The target is a CENP-V/GFA domain-containing protein from Rhodobium. Its binding site is made largely of loops, with contributions from helices and strands, and mixes aromatic and charged side chains with glycine-rich stretches.

Target sequence: MADEVFCEGGCHCGNVRYRMLKKPLIVHACHCHQCQCISGSAFVMNALVEADAVELTSGTVSSFHFPGTCHTAFFCPDCATHVWSTYTGGRLSACRFVRVGTLDDPDLAPPDVHIFTSSKQAWVPIPEGVPQFPEFYRHKDVWSAESLARMEPYWQRARAGGTA

Starting design, a 71-residue minibinder: MSSRRMSRIERAAARIIEENGYNRENLSFFVSSILDEGDPEALEAVRRVAKAALSPEDFEDFERRVLRQYR

Co-folded model of the target and the binder:
Amino acid sequence: MADEVFCEGGCHCGNVRYRMLKKPLIVHACHCHQCQCISGSAFVMNALVEADAVELTSGTVSSFHFPGTCHTAFFCPDCATHVWSTYTGGRLSACRFVRVGTLDDPDLAPPDVHIFTSSKQAWVPIPEGVPQFPEFYRHKDVWSAESLARMEPYWQRARAGGTA
Amino acid sequence: MSSRRMSRIERAAARIIEENGYNRENLSFFVSSILDEGDPEALEAVRRVAKAALSPEDFEDFERRVLRQYR
């Protein structure tokens, strides 16, 4: 139901406001070189949700596609806060990658996994018991049964749309 | 149909490499997506396209860093 809300967030200046309608499918801490570069940080935290589970409630977002990648950033045009991303070229294209740091309460979305740790800055510890992957992972091996079920309709639609 | 799906996978892999060169993160996301569909031939199809399209050095890195983790 569009009436249910998991949490809210927005940009630094207050122009962009959004709400996440569902709890994250999974939360990534991504250590890839691109994430380090574009954020200016050791890693990026993304909460993944279905494409239609993020609603803009105030303001507008602009977008920028990073050349040489599948990555498009969505950001506040007034203060440049990067609020979410999309990625093309696979099953994750049905998701929005919401920047955890733009949630009103980022503690709602602690990382479930660390990915691309082959590029992790050496000083960053990863807590014991949190799965980590040098690159990426198989969704079936990592996502909960609930999260897999949530995405199945979106994946079915993508397959149908890709047939000739 | 497996033949039609396999052709789509090959074209997608080729396009990613053509448009982006060797971008390990992009290819990792793509490989993960096709492996979740449970088609063991899909990984080999991507491997063939990558071997043909990447330099030997880039292909060796792709094989070692990306493909090996799924074996």

All structures and outcomes here are computed, so each change in binding is a prediction and none is a measurement. Every mutation is in the binder, and each variant is compared with the template, the best design so far.

How does Q69R affect this binder compared with the starting design?

Result: It probably underperforms. The binder's Gln69, in helix 4, rests against target Glu135. Arginine might seem a natural partner for that acid, but the variant has no reliable modelled pose, so the cause is unclear.

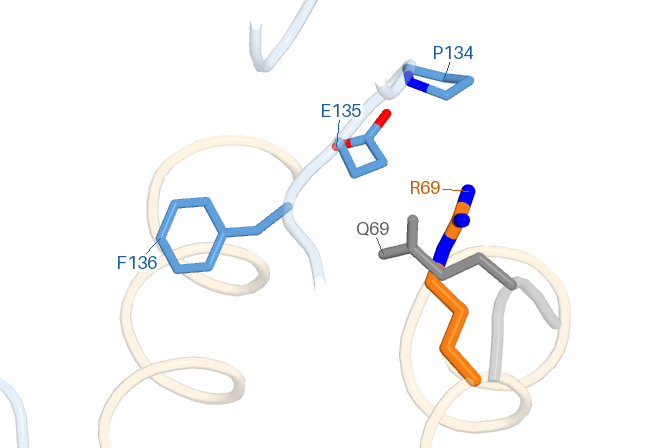
Q69R near target Pro134, Glu135 and Phe136, with the old side chain gray, the new one orange and target residues blue. Each close-up shows one of several predicted models, with close polar atoms joined by dashes; some don't hold up in repeat predictions, and the text doesn't count them.

Is the I16M/E19Y/F30Y/Q69L variant a poorer binder than the template?

Result: No, it is predicted to bind better, and it becomes the template. In helix 1, Met16 grazes target Gly68 and Cys70, and Tyr19 lies against target Pro67 and Gly68, where the old residues had no lasting contact. In helix 2, Tyr30 settles against target Cys70 and Gly89, whereas phenylalanine only brushed the latter. Leu69 trades target Glu135 for Tyr137. Broader nonpolar contact may explain the gain, though no single mutation can be credited.

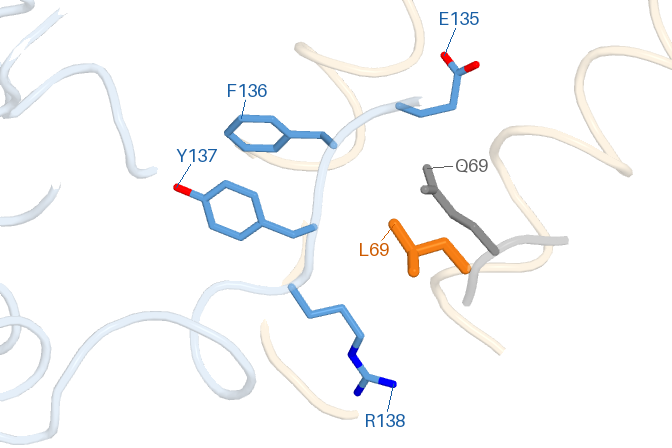
Q69L beside target Glu135, Phe136, Tyr137 and Arg138.

Does L35A weaken or strengthen binding to the target?

Result: It strengthens predicted binding and is carried forward. Leu35, in the loop after helix 2, only skims target Arg91, and alanine makes no persistent contact. Elsewhere, the binder's Tyr70 gains a hydrogen bond to the backbone of target Tyr137. Trimming a little-used side chain may let the binder settle better.

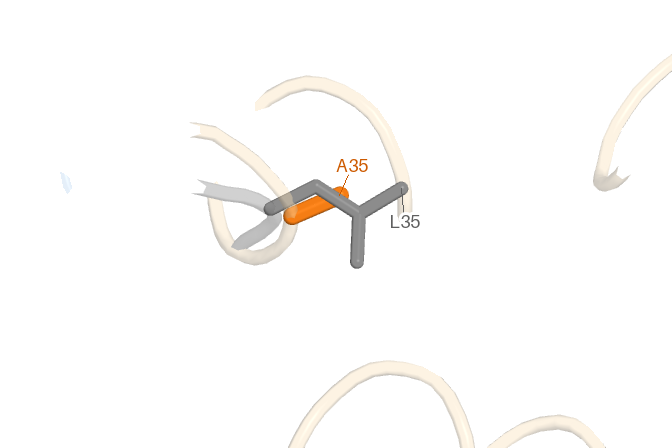
L35A, with no target residue close enough to be drawn.

Would swapping the template for the S28N variant improve our hit?

Result: No, the prediction is a large setback. Either residue at this helix 2 position touches target Phe116, but the binder loses its Asp36 salt bridge to target Arg91 and its Tyr70 hydrogen bond. The larger amide may not fit without disturbing the rest of the interface.

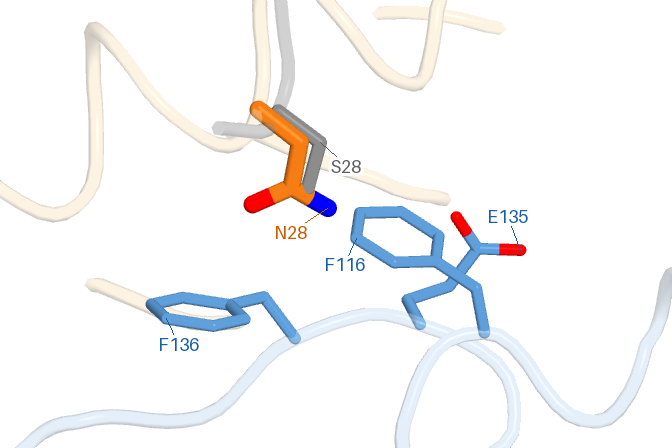
S28N beside target Phe116, Glu135 and Phe136.

What is the binding outcome of S33G?

Result: A large predicted reduction. The binder's Ser33, in helix 2, sits against target Gly90 and Leu92 and shares a backbone hydrogen bond with Arg91. Glycine keeps only a faint touch on that arginine, and the binder's Tyr19 leaves its target loop. In this template, the serine seems to help seat the helix.

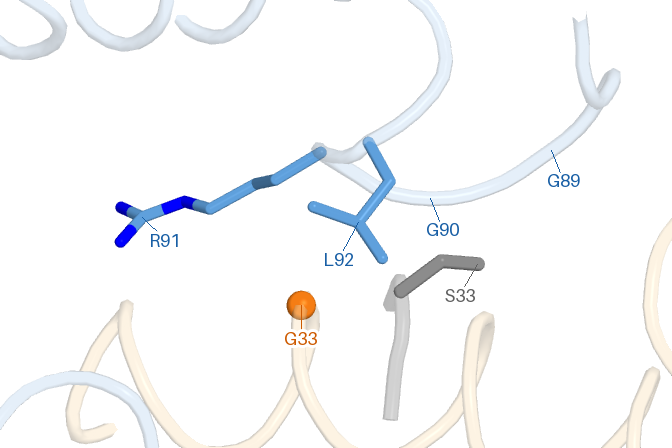
S33G beside target Gly89, Gly90, Arg91 and Leu92.

How does Y19E affect this binder compared with the template?

Result: It probably underperforms. Restoring glutamate in helix 1 removes the ring that covers target Pro67 and Gly68. The pose shifts, and the binder's Glu25 loses its hydrogen bonds to target His33 and Ser119. A flat aromatic face likely suits proline and glycine better than a flexible acid does.

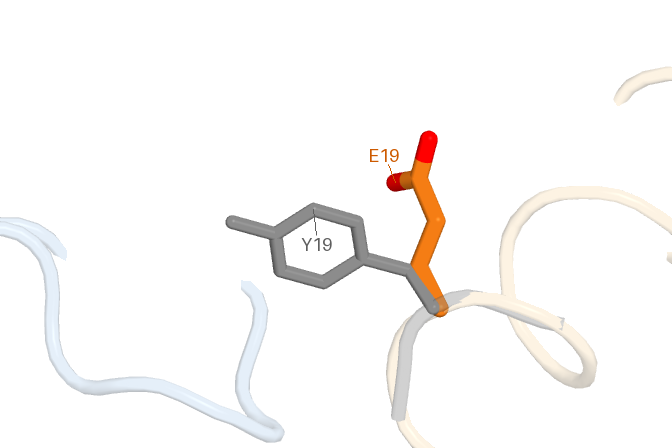
Y19E, with the old binder laid onto the new pose and no target residue close enough to be drawn.

Is the M16N/I34Q/D39W variant a poorer binder than the template?

Result: Yes, it is predicted to be poorer. Met16 now lies against target Thr69 and Cys70, and the shorter, polar asparagine gives this up. Gln34 in helix 2, like isoleucine, only grazes target Gly89 and Gly90, while Trp39 in the following loop reaches target Arg159. Losing the methionine's contact may outweigh that addition, but the effects are not separated.

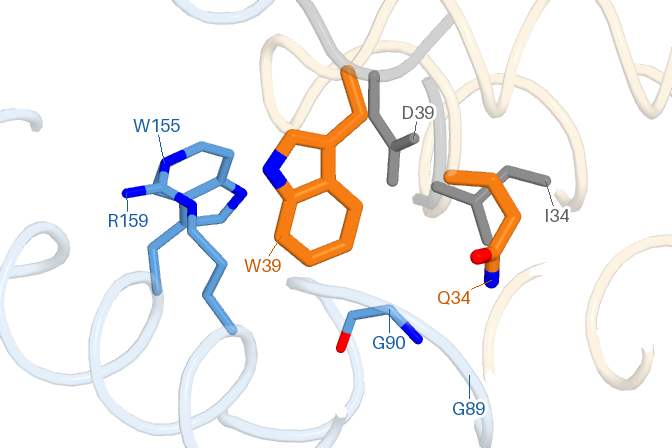
I34Q and D39W near target Gly89, Gly90, Trp155 and Arg159.

Does F29L/E37D/D39R/L69D weaken or strengthen binding?

Result: It greatly weakens predicted binding, and no dependable pose emerges. In the template, Phe29 of helix 2 nestles among target Tyr87, Leu92, Phe97, Phe116 and Phe136. Glu37 leans on target Arg91, Leu69 lies on target Tyr137 and Arg138, and Asp39 has no regular partner. Shrinking the ring and charging position 69 are both plausible causes.

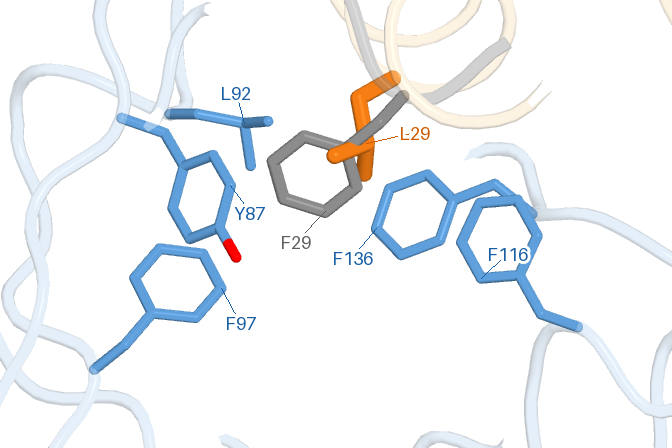
F29L among target Tyr87, Leu92, Phe97, Phe116 and Phe136.

Would swapping the template for the M1Q/F29L/D36N/E37H variant improve our hit?

Result: No, it is a predicted setback. Leu29 reaches only Tyr87 in the target's hydrophobic pocket. In the binder's loop, neutral Asn36 hydrogen bonds to the backbone of target Tyr137 and His139 but forfeits the Arg91 salt bridge, and His37 touches target Arg91 and Trp155. Position 1 stays off the interface. An underfilled pocket and the lost charge may both contribute.

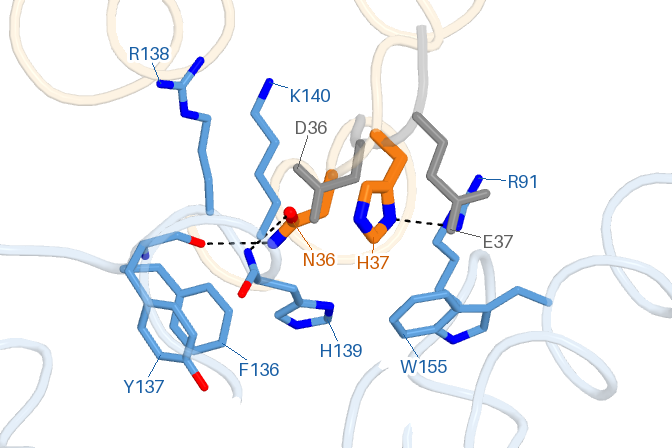
D36N and E37H near target Arg91, Tyr137, Arg138, His139 and Trp155.

What is the binding outcome of M16F/E25D/S32E/Y70R?

Result: A large predicted reduction, with no trustworthy pose. The template's Glu25, in helix 2, hydrogen bonds to target Ser119 and the His33 backbone, which aspartate may be too short to reach. S32E puts an acid next to target Phe136, while the other mutations replace residues lying on target Thr69, Cys70 and Arg138. The blame cannot be assigned.

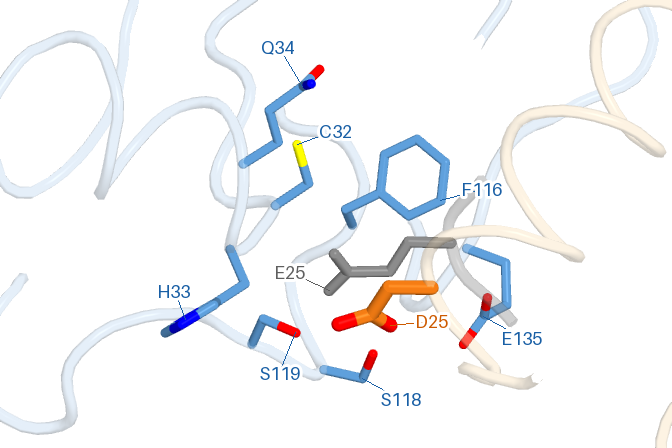
E25D near target Cys32, His33, Phe116 and Ser119, with the variant laid onto the earlier design's pose.

How does S28E affect this binder compared with the template?

Result: It probably underperforms by a wide margin. The binder's Ser28 fits against target Phe116, and with glutamate no convincing pose is found. Since neutral asparagine also fares badly, size is a likelier shared explanation than charge.

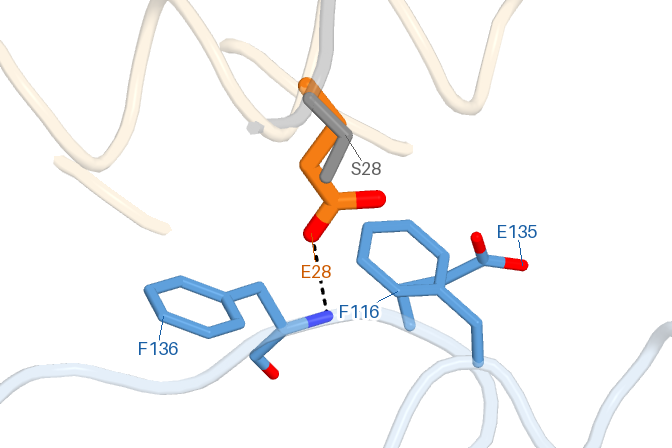
S28E beside target Phe116, Glu135 and Phe136.

Is the S32R variant a poorer binder than the template?

Result: Yes, it is predicted to be far poorer. Ser32, in helix 2, touches target Phe136. Arginine keeps that contact, adds target Leu92 and hydrogen bonds to His139, yet the binder's Arg24, Tyr30 and Leu69 each lose a partner. The long side chain may gain local contacts by prying the rest of the interface loose.

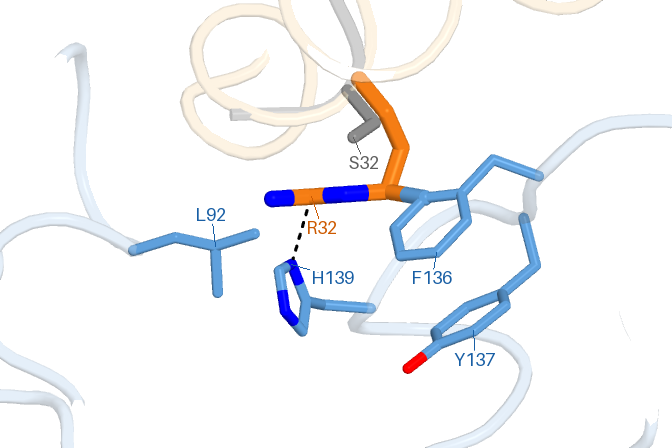
S32R beside target Leu92, Phe136, Tyr137 and His139.

Does Y30F weaken or strengthen binding?

Result: It weakens predicted binding. Without the hydroxyl, the binder's ring still meets target Cys70 but no longer Gly89, and the salt bridge from binder Asp36 to target Arg91 disappears. No hydrogen bond is seen for this tyrosine, so its advantage may be extra reach.

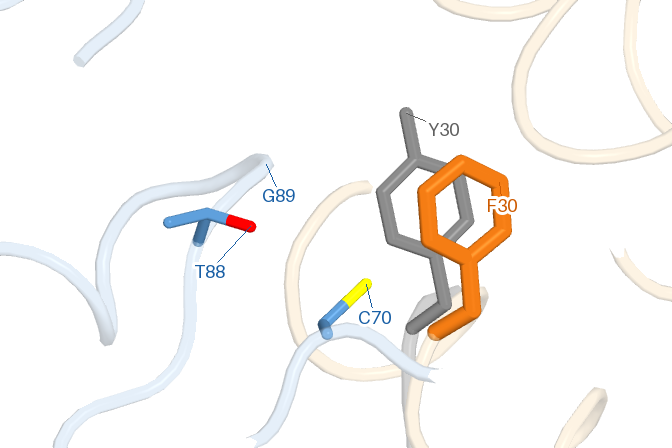
Y30F beside target Cys70, Thr88 and Gly89.

Would swapping the template for the S33G/I34Y/E37D variant improve our hit?

Result: Yes, it is a predicted improvement, and it becomes the template. Tyr34 covers target Gly89 and Gly90, which isoleucine only brushed, and hydrogen bonds to the Gly90 backbone. Gly33 retains the backbone bond with target Arg91. Asp37 leaves that arginine for a salt bridge with target Lys140, and the binder's Asp36 pairs with target Arg138, although Tyr70 loses its hydrogen bond. S33G is very costly alone, so its companions apparently compensate, perhaps with the tyrosine taking over the serine's grip.

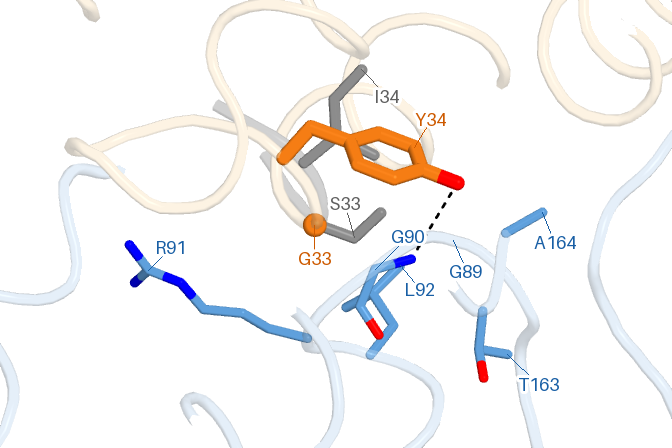
S33G and I34Y beside target Gly89, Gly90, Arg91 and Leu92.

What is the binding outcome of M16E/L69A/R71M?

Result: A large predicted reduction. Glu16 gives up target Thr69 and Cys70, Ala69 gives up target Tyr137 and Arg138, and the terminal Met71 loses a faint touch on Arg138. The pose shifts, taking the binder's Tyr19 off its target loop. Removing nonpolar contact from both flanks probably loosens the fit.

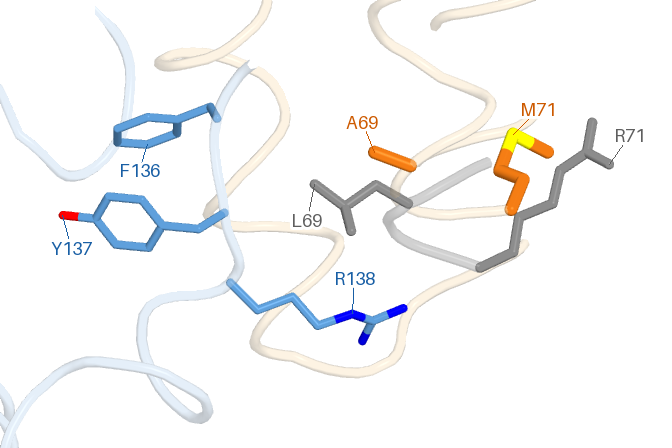
L69A and R71M near target Phe136, Tyr137 and Arg138.

How does R5E/F29I/S32A/Y70F affect this binder compared with the template?

Result: It probably underperforms. Ile29 keeps target Tyr87, Leu92 and Phe136 but misses Phe97 and Phe116. Ala32 still touches target Phe136, Phe70 stays on target Arg138 and adds a backbone hydrogen bond, and position 5 in helix 1 stays clear of the target. Poorer pocket filling is one possible cause.

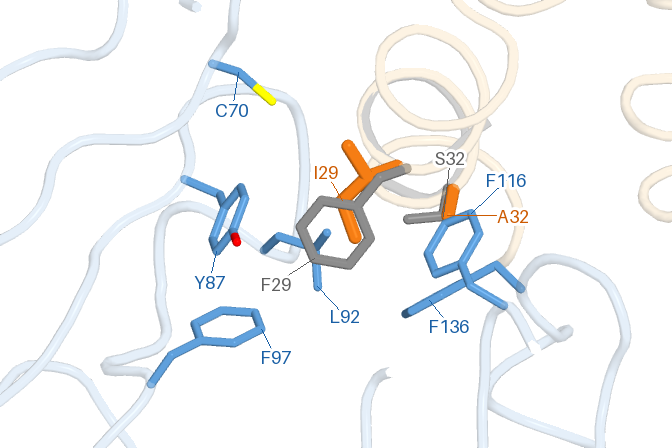
F29I and S32A among target Tyr87, Leu92, Phe97, Phe116 and Phe136.

Is the Y70F variant a poorer binder than the template?

Result: Yes, it is predicted to be poorer. At this helix 4 position, phenylalanine keeps target Arg138 and adds Phe136, but the binder's neighboring Leu69 comes away from target Tyr137 and Arg138. Tyrosine may hold the helix end in a better position. This mutation could also account for some of the previous variant's loss.

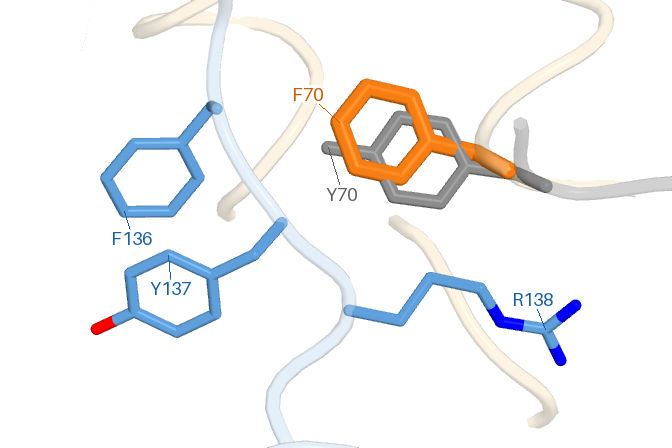
Y70F beside target Phe136, Tyr137 and Arg138.

Does R5H/R24H/E25K/F29I weaken or strengthen binding?

Result: It greatly weakens predicted binding. In helix 2, His24 has only a hydrogen bond to target Glu135, where arginine formed a salt bridge. Lys25 still touches target Cys32 and Phe116 but lacks glutamate's hydrogen bonds, and Ile29 misses target Leu92 and Phe97. Position 5 again has no partner. The polar and hydrophobic losses probably add up.

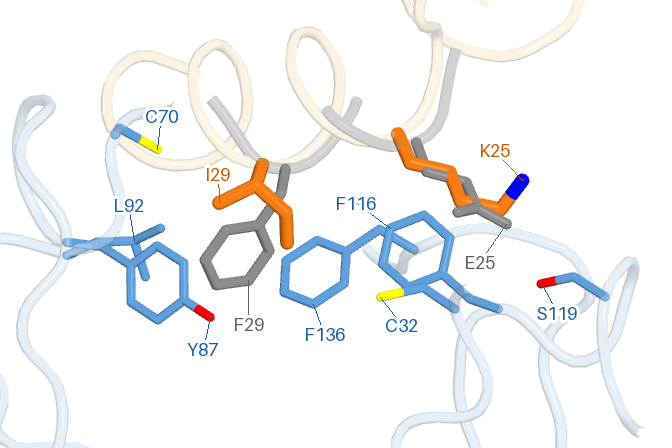
F29I and E25K near target Cys32, Tyr87, Leu92, Phe116, Ser119 and Phe136.

The best design overall carries I16M/E19Y/F30Y/S33G/I34Y/L35A/E37D/Q69L. It is predicted to bind far better than the starting design, with a confidently modelled interface.

Final design: MSSRRMSRIERAAARMIEYNGYNRENLSFYVSGYADDGDPEALEAVRRVAKAALSPEDFEDFERRVLRLYR

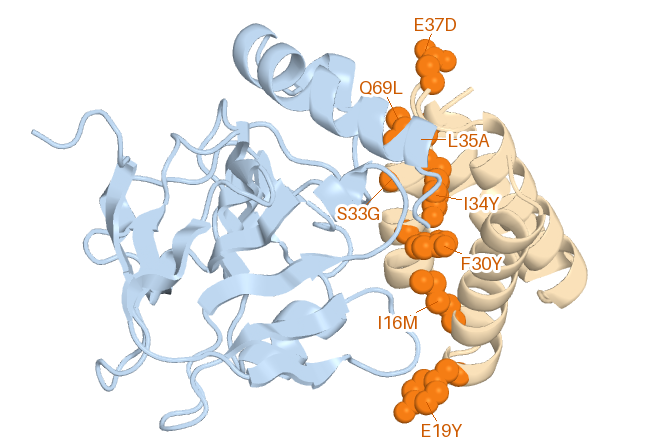
The final complex, with the target pale blue, the binder pale orange and side chains that differ from the start as orange spheres.

The predictions favor a binder centered on helix 2, with Phe29 filling the target pocket of Tyr87, Leu92, Phe97, Phe116 and Phe136. Smaller aliphatic residues fill it less well, though they appear only alongside other mutations. Binder positions 28 and 32, facing target phenylalanines, do best as small serines.

Around this center, the models favor binder tyrosines at 19, 30 and 34 over the target's glycine-rich loops, Met16 against target Thr69 and Cys70, and Leu69 and Tyr70 along target Tyr137 and Arg138. A small alanine suits binder position 35. The polar contacts come from binder Arg24 with target Glu135, binder Glu25 with target His33 and Ser119, and binder Asp36 and Asp37 with target Arg138, His139 and Lys140, although these residues are never changed singly.

The predictions argue against enlarging binder positions 28 or 32, placing charge at 19 or 69, removing the hydroxyl at 30 or 70, and using Gly33 without its accompanying mutations.